Q: The target is the bromodomain of human BAZ1A: GGVHELSAFEQLVVELVRHDDSWPFLKLVSKIQVPDYYDIIKKPIALNIIREKVNKCEYKLASEFIDDIELMFSNCFEYNPRNTSEAKAGTRLQAFFHIQAQKL

The starting antibody Fv, numbered sequentially along each chain, is: VH: QVQLQESGPGLVKPSQTLSLTCTVSGYSISSGYYWHWIRQHPGKGLEWIGYIHHEGDTDYNPSLKSLVTISADTSKNQFSLKLSSVTAADTAVYYCARQGKYTWGSRYYMDVWGQGTTVTVSS VL: DIQMTQSPSSVSASVGDRVTITCKASQSIRSYVAWYQQKPGKAPEPLIYDASSLESGVPSRFSGSGSGTDFTLTISSLQPEDFATYYCQQSYSEPYTFGQGTKLEIK

Predicted starting complex, target first:
Amino acid sequence: GGVHELSAFEQLVVELVRHDDSWPFLKLVSKIQVPDYYDIIKKPIALNIIREKVNKCEYKLASEFIDDIELMFSNCFEYNPRNTSEAKAGTRLQAFFHIQAQKL
Amino acid sequence: QVQLQESGPGLVKPSQTLSLTCTVSGYSISSGYYWHWIRQHPGKGLEWIGYIHHEGDTDYNPSLKSLVTISADTSKNQFSLKLSSVTAADTAVYYCARQGKYTWGSRYYMDVWGQGTTVTVSS
Amino acid sequence: DIQMTQSPSSVSASVGDRVTITCKASQSIRSYVAWYQQKPGKAPEPLIYDASSLESGVPSRFSGSGSGTDFTLTISSLQPEDFATYYCQQSYSEPYTFGQGTKLEIK
Repeated sequence: GGVHELSAFEQLVVELVRHDDSWPFLKLVSKIQVPDYYDIIKKPIALNIIREKVNKCEYKLASEFIDDIELMFSNCFEYNPRNTSEAKAGTRLQAFFHIQAQKL
Repeated sequence: QVQLQESGPGLVKPSQTLSLTCTVSGYSISSGYYWHWIRQHPGKGLEWIGYIHHEGDTDYNPSLKSLVTISADTSKNQFSLKLSSVTAADTAVYYCARQGKYTWGSRYYMDVWGQGTTVTVSS
Repeated sequence: DIQMTQSPSSVSASVGDRVTITCKASQSIRSYVAWYQQKPGKAPEPLIYDASSLESGVPSRFSGSGSGTDFTLTISSLQPEDFATYYCQQSYSEPYTFGQGTKLEIK
């Protein structure tokens, strides 16, 4: 995307990071603390990585940016049962993201 | 500094509704965090009752779900517990608590607690 | 529901002793364990979160370890002010549950 789209991506990522339910998504899950995570999740991603990709202009299309954000949530729901703290946080943050993404 | 204080009646008769209020100072409850109720039975451990999220969502212990309502009054900076149809088994010290925010690796714990209020259910 | 089984139920020890309290989860809860100290007539206070992270202001003689199902709280050199009941808590899934408590008494 153009410079306008990259600025919008950055603003959206900042809003996600500031949200109270961002805590499971701020950085990659620790292999030491969660040894089986990477046996199950093959395409790990987190907000800090997405923010870096925005800063480096690695997203050519808005759909690529949206796909990474949705992958982040999909990983959360795949790894975490529905009644867990992570899954509940993911549900709320994803709903917030959908509202904010309408502004793209 | 954030402080939590429980208030409500100390004695409730069986079959009545227990109603407790937690008053929060030092932070607006609509601005962040999860706000919990937890009780401690005499001579026993702690039992999680439920929470209200700062945006209004609630979740409750399934063992109590049909009997419990947690609500917030943001104008008074309070959140409340109602527990219907109480029995002697509901005699406990009731705490309100705030769930701590996290850095990497999560803080799934209650970082600030009220002082507790004793509720006795007796005829 | 995830059951948290704490042991021992009570321990009597002398100042300076090393004390270890264990908590066992009925299923894997990753590292989602907190430990609390409760003195008589007071609310619980956090000591450890995320299994091994020390809460701000907690003395370094307290430490936590474990992952999966088996967790420990260790006091490396017991002090008189450590007289209390200790609880573990899982926050992996709702309902959040606590151990039955360990009462620490100083001889």

A: All structures and binding outcomes here come from computational models of the complex, not from measurements.

Q: What does heavy-chain H54R, in CDR-H2, do?

A: Predicted binding stays just as poor, so the starting design remains the reference. Neither version docks reliably, leaving no contacts to compare.

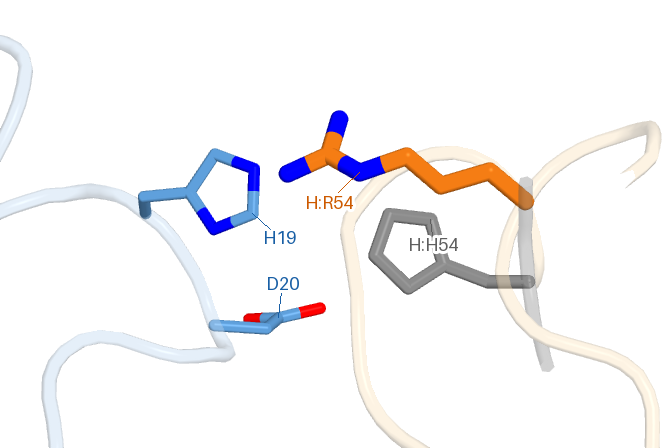
Heavy-chain H54R near target H19 and D20, with the old side chain gray, the new one orange and target residues blue. These views use one predicted model apiece and draw its polar contacts as dashes; the text follows the consensus of the predictions, so the two can differ.

Q: And heavy-chain D57E, in the same loop?

A: This candidate is predicted to bind no better. The side chain lengthens and keeps its charge, but the antibody's placement remains uncertain. The reference stays.

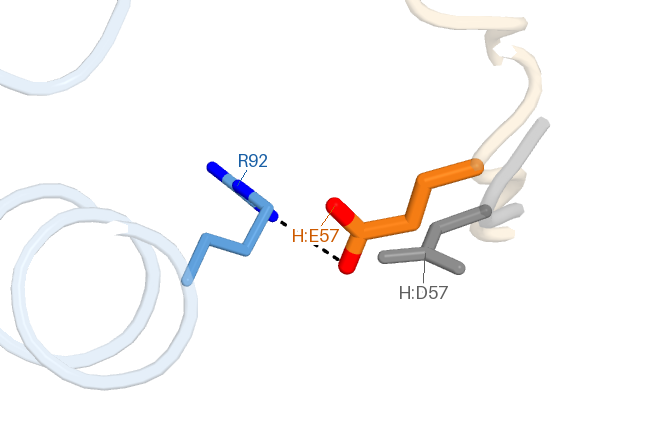
Heavy-chain D57E with target R92.

Q: What about light-chain S93A and E94T, in CDR-L3?

A: Predicted affinity is far higher, and this becomes the reference. The complex now has a well-defined arrangement. Light-chain A93 rests against target N83 and T84, while light-chain T94 lies against target K88 and hydrogen-bonds to target N83, including backbone to backbone. Small, uncharged side chains may let the two loops pair closely, though neither mutation can be credited alone.

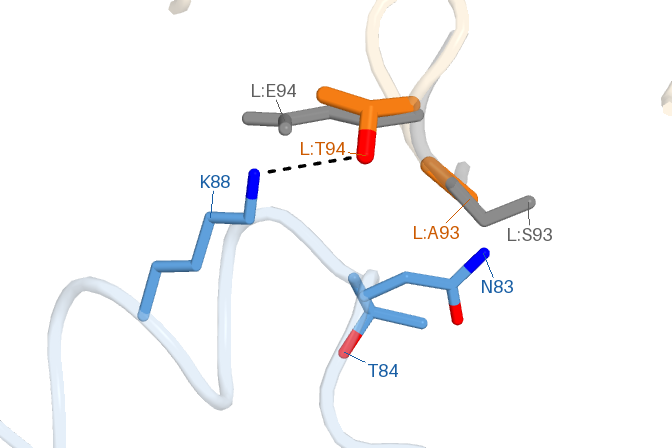
Light-chain S93A and E94T with target N83, T84 and K88.

Q: Suppose heavy-chain Y108F is combined with light-chain S28Y and A93S?

A: That candidate is predicted to bind far more weakly and is dropped. In the reference, heavy-chain Y108 in CDR-H3 contacts target W23 and S85, light-chain A93 contacts target N83 and T84, and light-chain S28 in CDR-L1 has no lasting partner. After the mutations, no reliable docking remains. Undoing the alanine may contribute, but the other two could also be responsible.

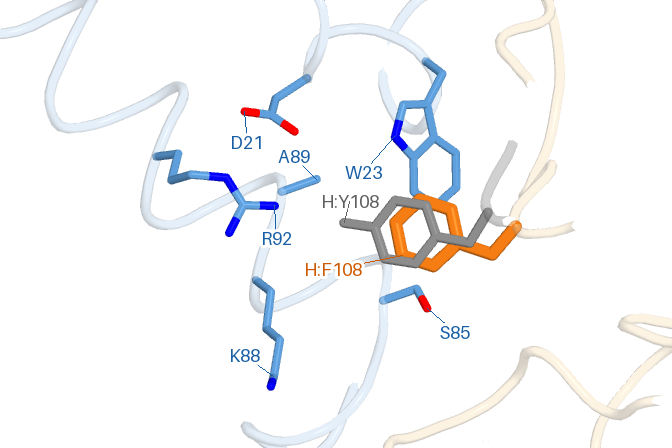
Heavy-chain Y108F amid target residues including W23, S85 and K88.

Q: How does heavy-chain S106H, in CDR-H3, fare?

A: Predicted affinity is about the same, and the reference holds. Serine only grazes target W23, and histidine finds no consistent contact. The antibody shifts, gaining a salt bridge from heavy-chain E55 to target R92 and losing a hydrogen bond from light-chain R30 to target N80, among other exchanges that may cancel out.

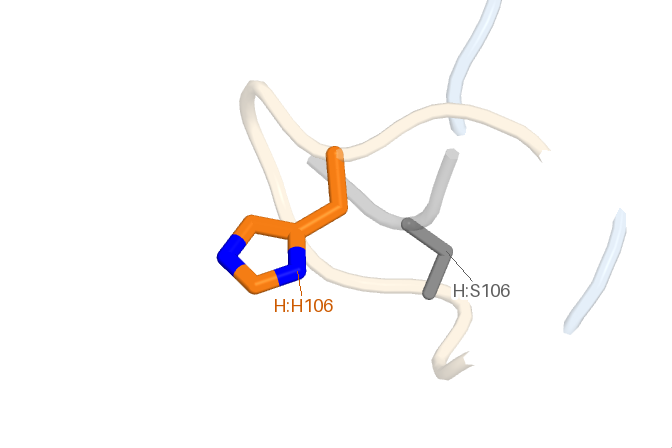
Heavy-chain S106H, with the earlier antibody superimposed on the new placement.

Q: What about heavy-chain K101Y and W104G, both in CDR-H3?

A: The pair is predicted to be harmless but brings no gain, so it is not kept. The lysine's salt bridge to target D20 becomes a tyrosine hydrogen bond, and glycine gives up most of the tryptophan's contact with target L26. A new hydrogen bond from heavy-chain R107 to target Q33 may compensate.

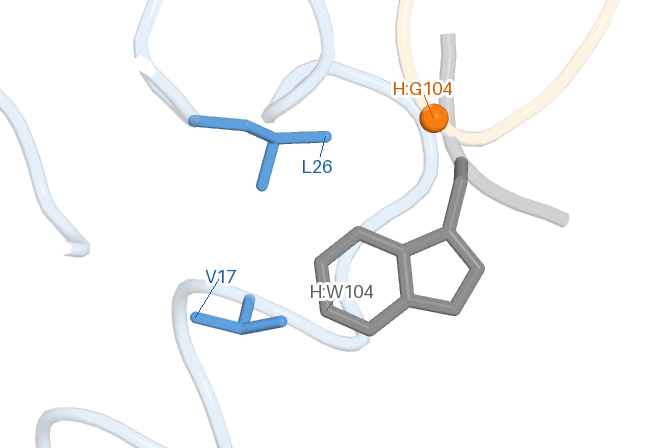
Heavy-chain W104G with target V17 and L26.

Q: And heavy-chain S106M and Y108L together with light-chain T94Y?

A: This candidate is predicted to bind far more tightly and becomes the reference. Methionine settles against target W23, which serine hardly reaches. Leucine also contacts W23, though it loses the old tyrosine's contact with target S85. Light-chain Y94 preserves the bonds to target N83 and the packing against K88, and heavy-chain Y33 gains a backbone hydrogen bond to target D20. Better nonpolar cover for the target's tryptophan is a plausible reason, but the three effects cannot be separated.

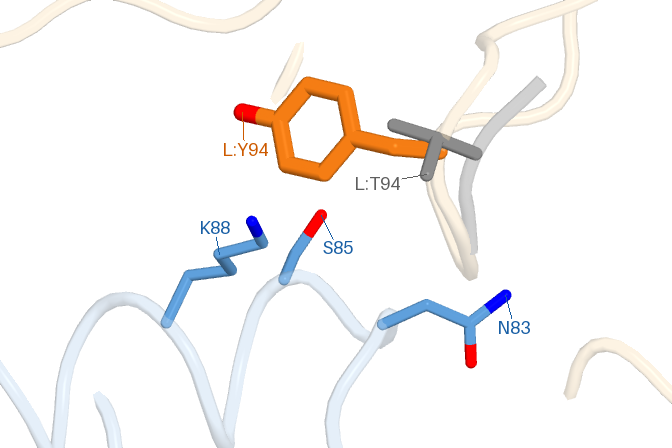
Light-chain T94Y with target N83, S85 and K88.

Q: What happens with heavy-chain H53D and D59A, in CDR-H2?

A: Predicted affinity is far lower, so both are discarded. In the reference, heavy-chain H53 hydrogen-bonds to target D21 and leans on target R92, while heavy-chain D59 forms a salt bridge with target K88. The candidate has no dependable placement. It removes a charge pair and puts an acid near the target's acids, and either could be costly.

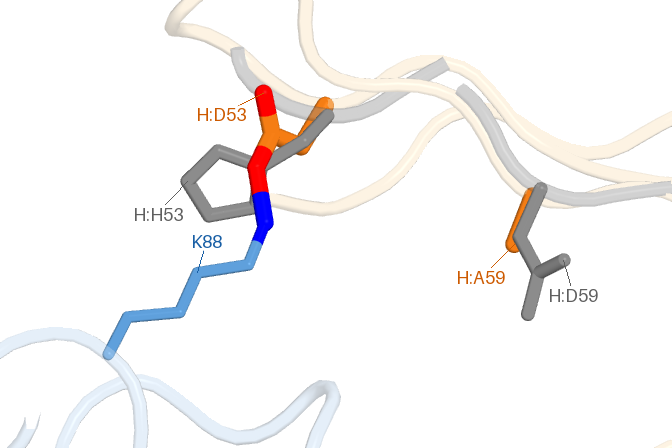
Heavy-chain H53D and D59A with target K88, the earlier antibody superimposed on the new placement.

Q: How about heavy-chain H54R with M106F?

A: The combination is predicted to bind worse, and the reference stands. Arginine, like histidine, only brushes target D20. Phenylalanine reaches target P24 as well as W23, and some contacts appear elsewhere. However, salt bridges from heavy-chain K101 to target D20 and from light-chain R30 to target E86 disappear, which may outweigh those gains.

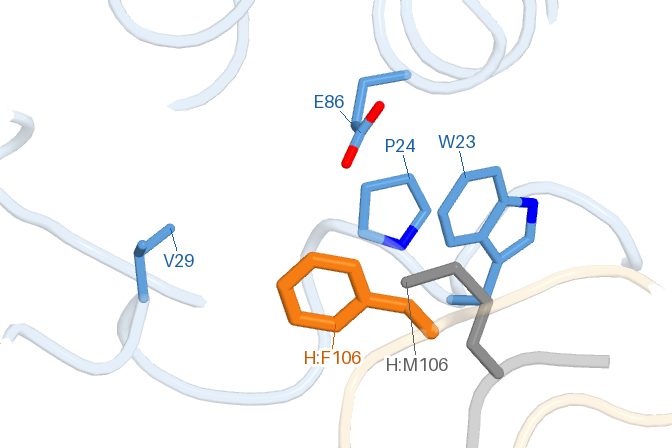
Heavy-chain M106F with target W23, P24, V29 and E86.

Q: What does heavy-chain T103W, in CDR-H3, do?

A: Predicted binding is essentially unchanged, so threonine stays. It has no stable contact, and tryptophan merely skims target L26. Heavy-chain R107 and light-chain Y32 pick up contact with target W23 as heavy-chain M106 loses it, apparently an even trade.

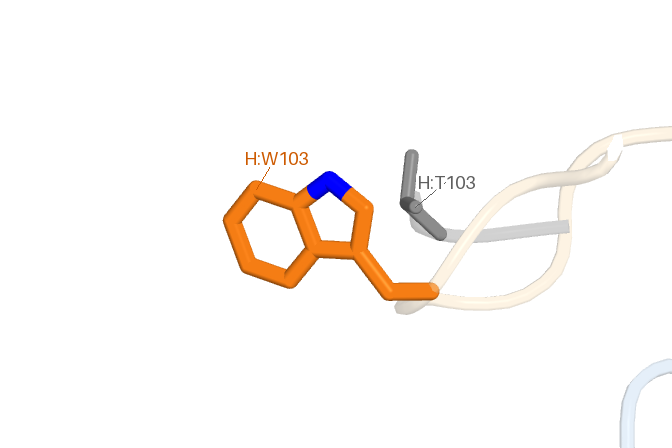
Heavy-chain T103W in close-up.

Q: And heavy-chain H54R paired with W104G?

A: The pair is favored by the calculation and becomes the reference. The contacts do not explain why. Heavy-chain position 54 still only brushes target D20, position 104 has no steady partner before or after, and heavy-chain H53 loses its packing against target R92.

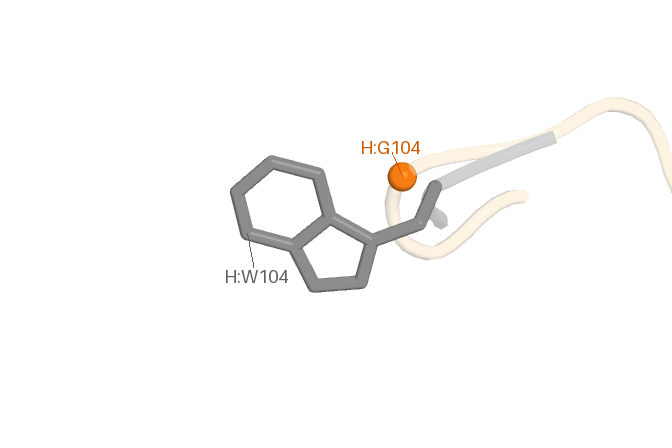
Heavy-chain W104G in close-up.

Q: What does heavy-chain T103W do in this reference?

A: Here it is predicted to be slightly harmful and is left out. Neither residue engages the target consistently, and heavy-chain K101 gains packing against target D20, so the small decline has no evident cause.

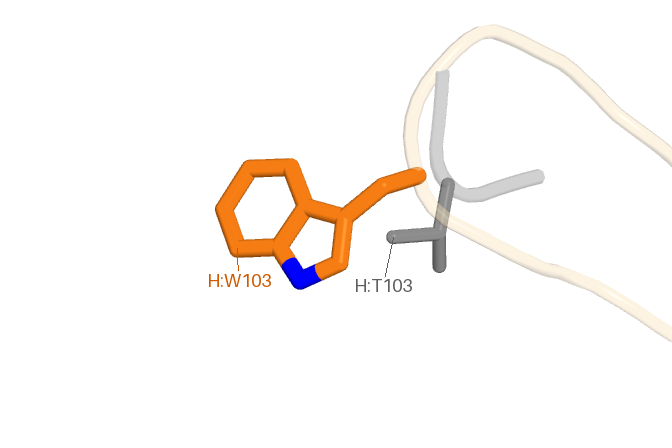
The old and new side chains of heavy-chain T103W.

Q: What about heavy-chain M106F alone?

A: Predicted affinity is lower, so methionine stays. Phenylalanine lies against target D20 instead of W23, and heavy-chain Y33 loses its backbone hydrogen bond to that aspartate. Both phenylalanine candidates are disfavored, suggesting that a flexible chain fits here better than a rigid ring.

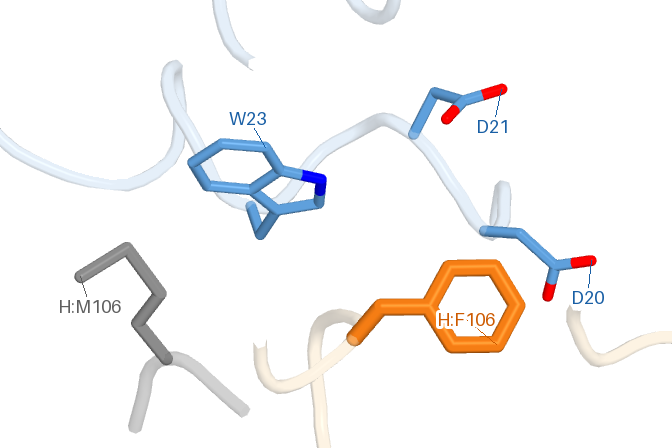
Heavy-chain M106F with target D20, D21 and W23, the earlier antibody superimposed on the new placement.

Q: And heavy-chain H53K?

A: It is predicted to bind more weakly and is not adopted. Histidine hydrogen-bonds to target D20 in this reference, whereas lysine forms salt bridges with target D20 and D21 and touches R92. Yet heavy-chain E55 ends up near the like-charged target D20, and heavy-chain Y33 loses its backbone bond. Those costs may exceed what the salt bridges offer.

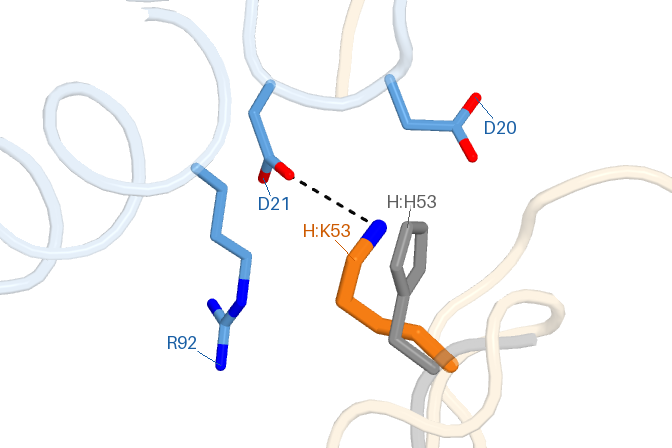
Heavy-chain H53K with target D20, D21 and R92.

Q: Which design comes out best overall?

A: The one carrying heavy-chain H54R, W104G, S106M and Y108L with light-chain S93A and E94Y. It is predicted to bind far better than the start, with a confidently modelled interface.

Its sequence is: VH: QVQLQESGPGLVKPSQTLSLTCTVSGYSISSGYYWHWIRQHPGKGLEWIGYIHREGDTDYNPSLKSLVTISADTSKNQFSLKLSSVTAADTAVYYCARQGKYTGGMRLYMDVWGQGTTVTVSS VL: DIQMTQSPSSVSASVGDRVTITCKASQSIRSYVAWYQQKPGKAPEPLIYDASSLESGVPSRFSGSGSGTDFTLTISSLQPEDFATYYCQQSYAYPYTFGQGTKLEIK

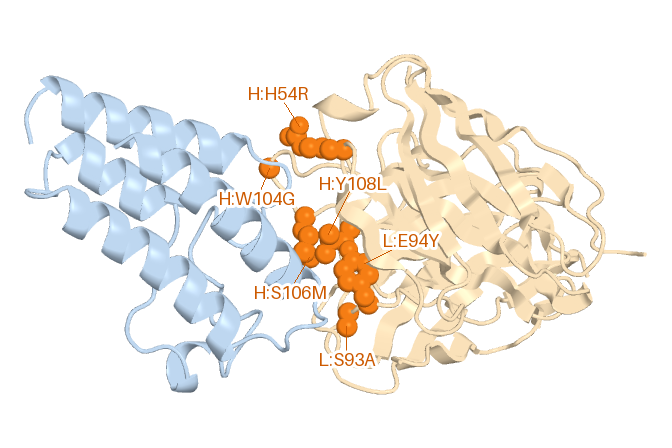
The final complex, with the target pale blue, the antibody pale orange and side chains that differ from the start as orange spheres.

Q: What does this target want from a binder?

A: The predictions favor a light-chain CDR-L3 that makes backbone hydrogen bonds to target N83 and S85, with a small alanine at 93 and an uncharged threonine or tyrosine at 94. Against target W23, they favor nonpolar, nonaromatic side chains, as in heavy-chain M106 and L108.

Complementary charges surround these contacts: heavy-chain K101 with target D20, heavy-chain D59 with target K88, and light-chain R30 with target E86, although the first appears replaceable by a hydrogen bond. Heavy-chain Y33, Y34, Y51 and H53 supply hydrogen bonds to the target's D20, D21 and R92 patch.

The calculations disfavor phenylalanine at heavy-chain 106, lysine at heavy-chain 53, and the heavy-chain H53D and D59A pair, while tryptophan at heavy-chain 103 offers nothing. Here they tend to prefer an intact polar network over new contacts gained at its expense.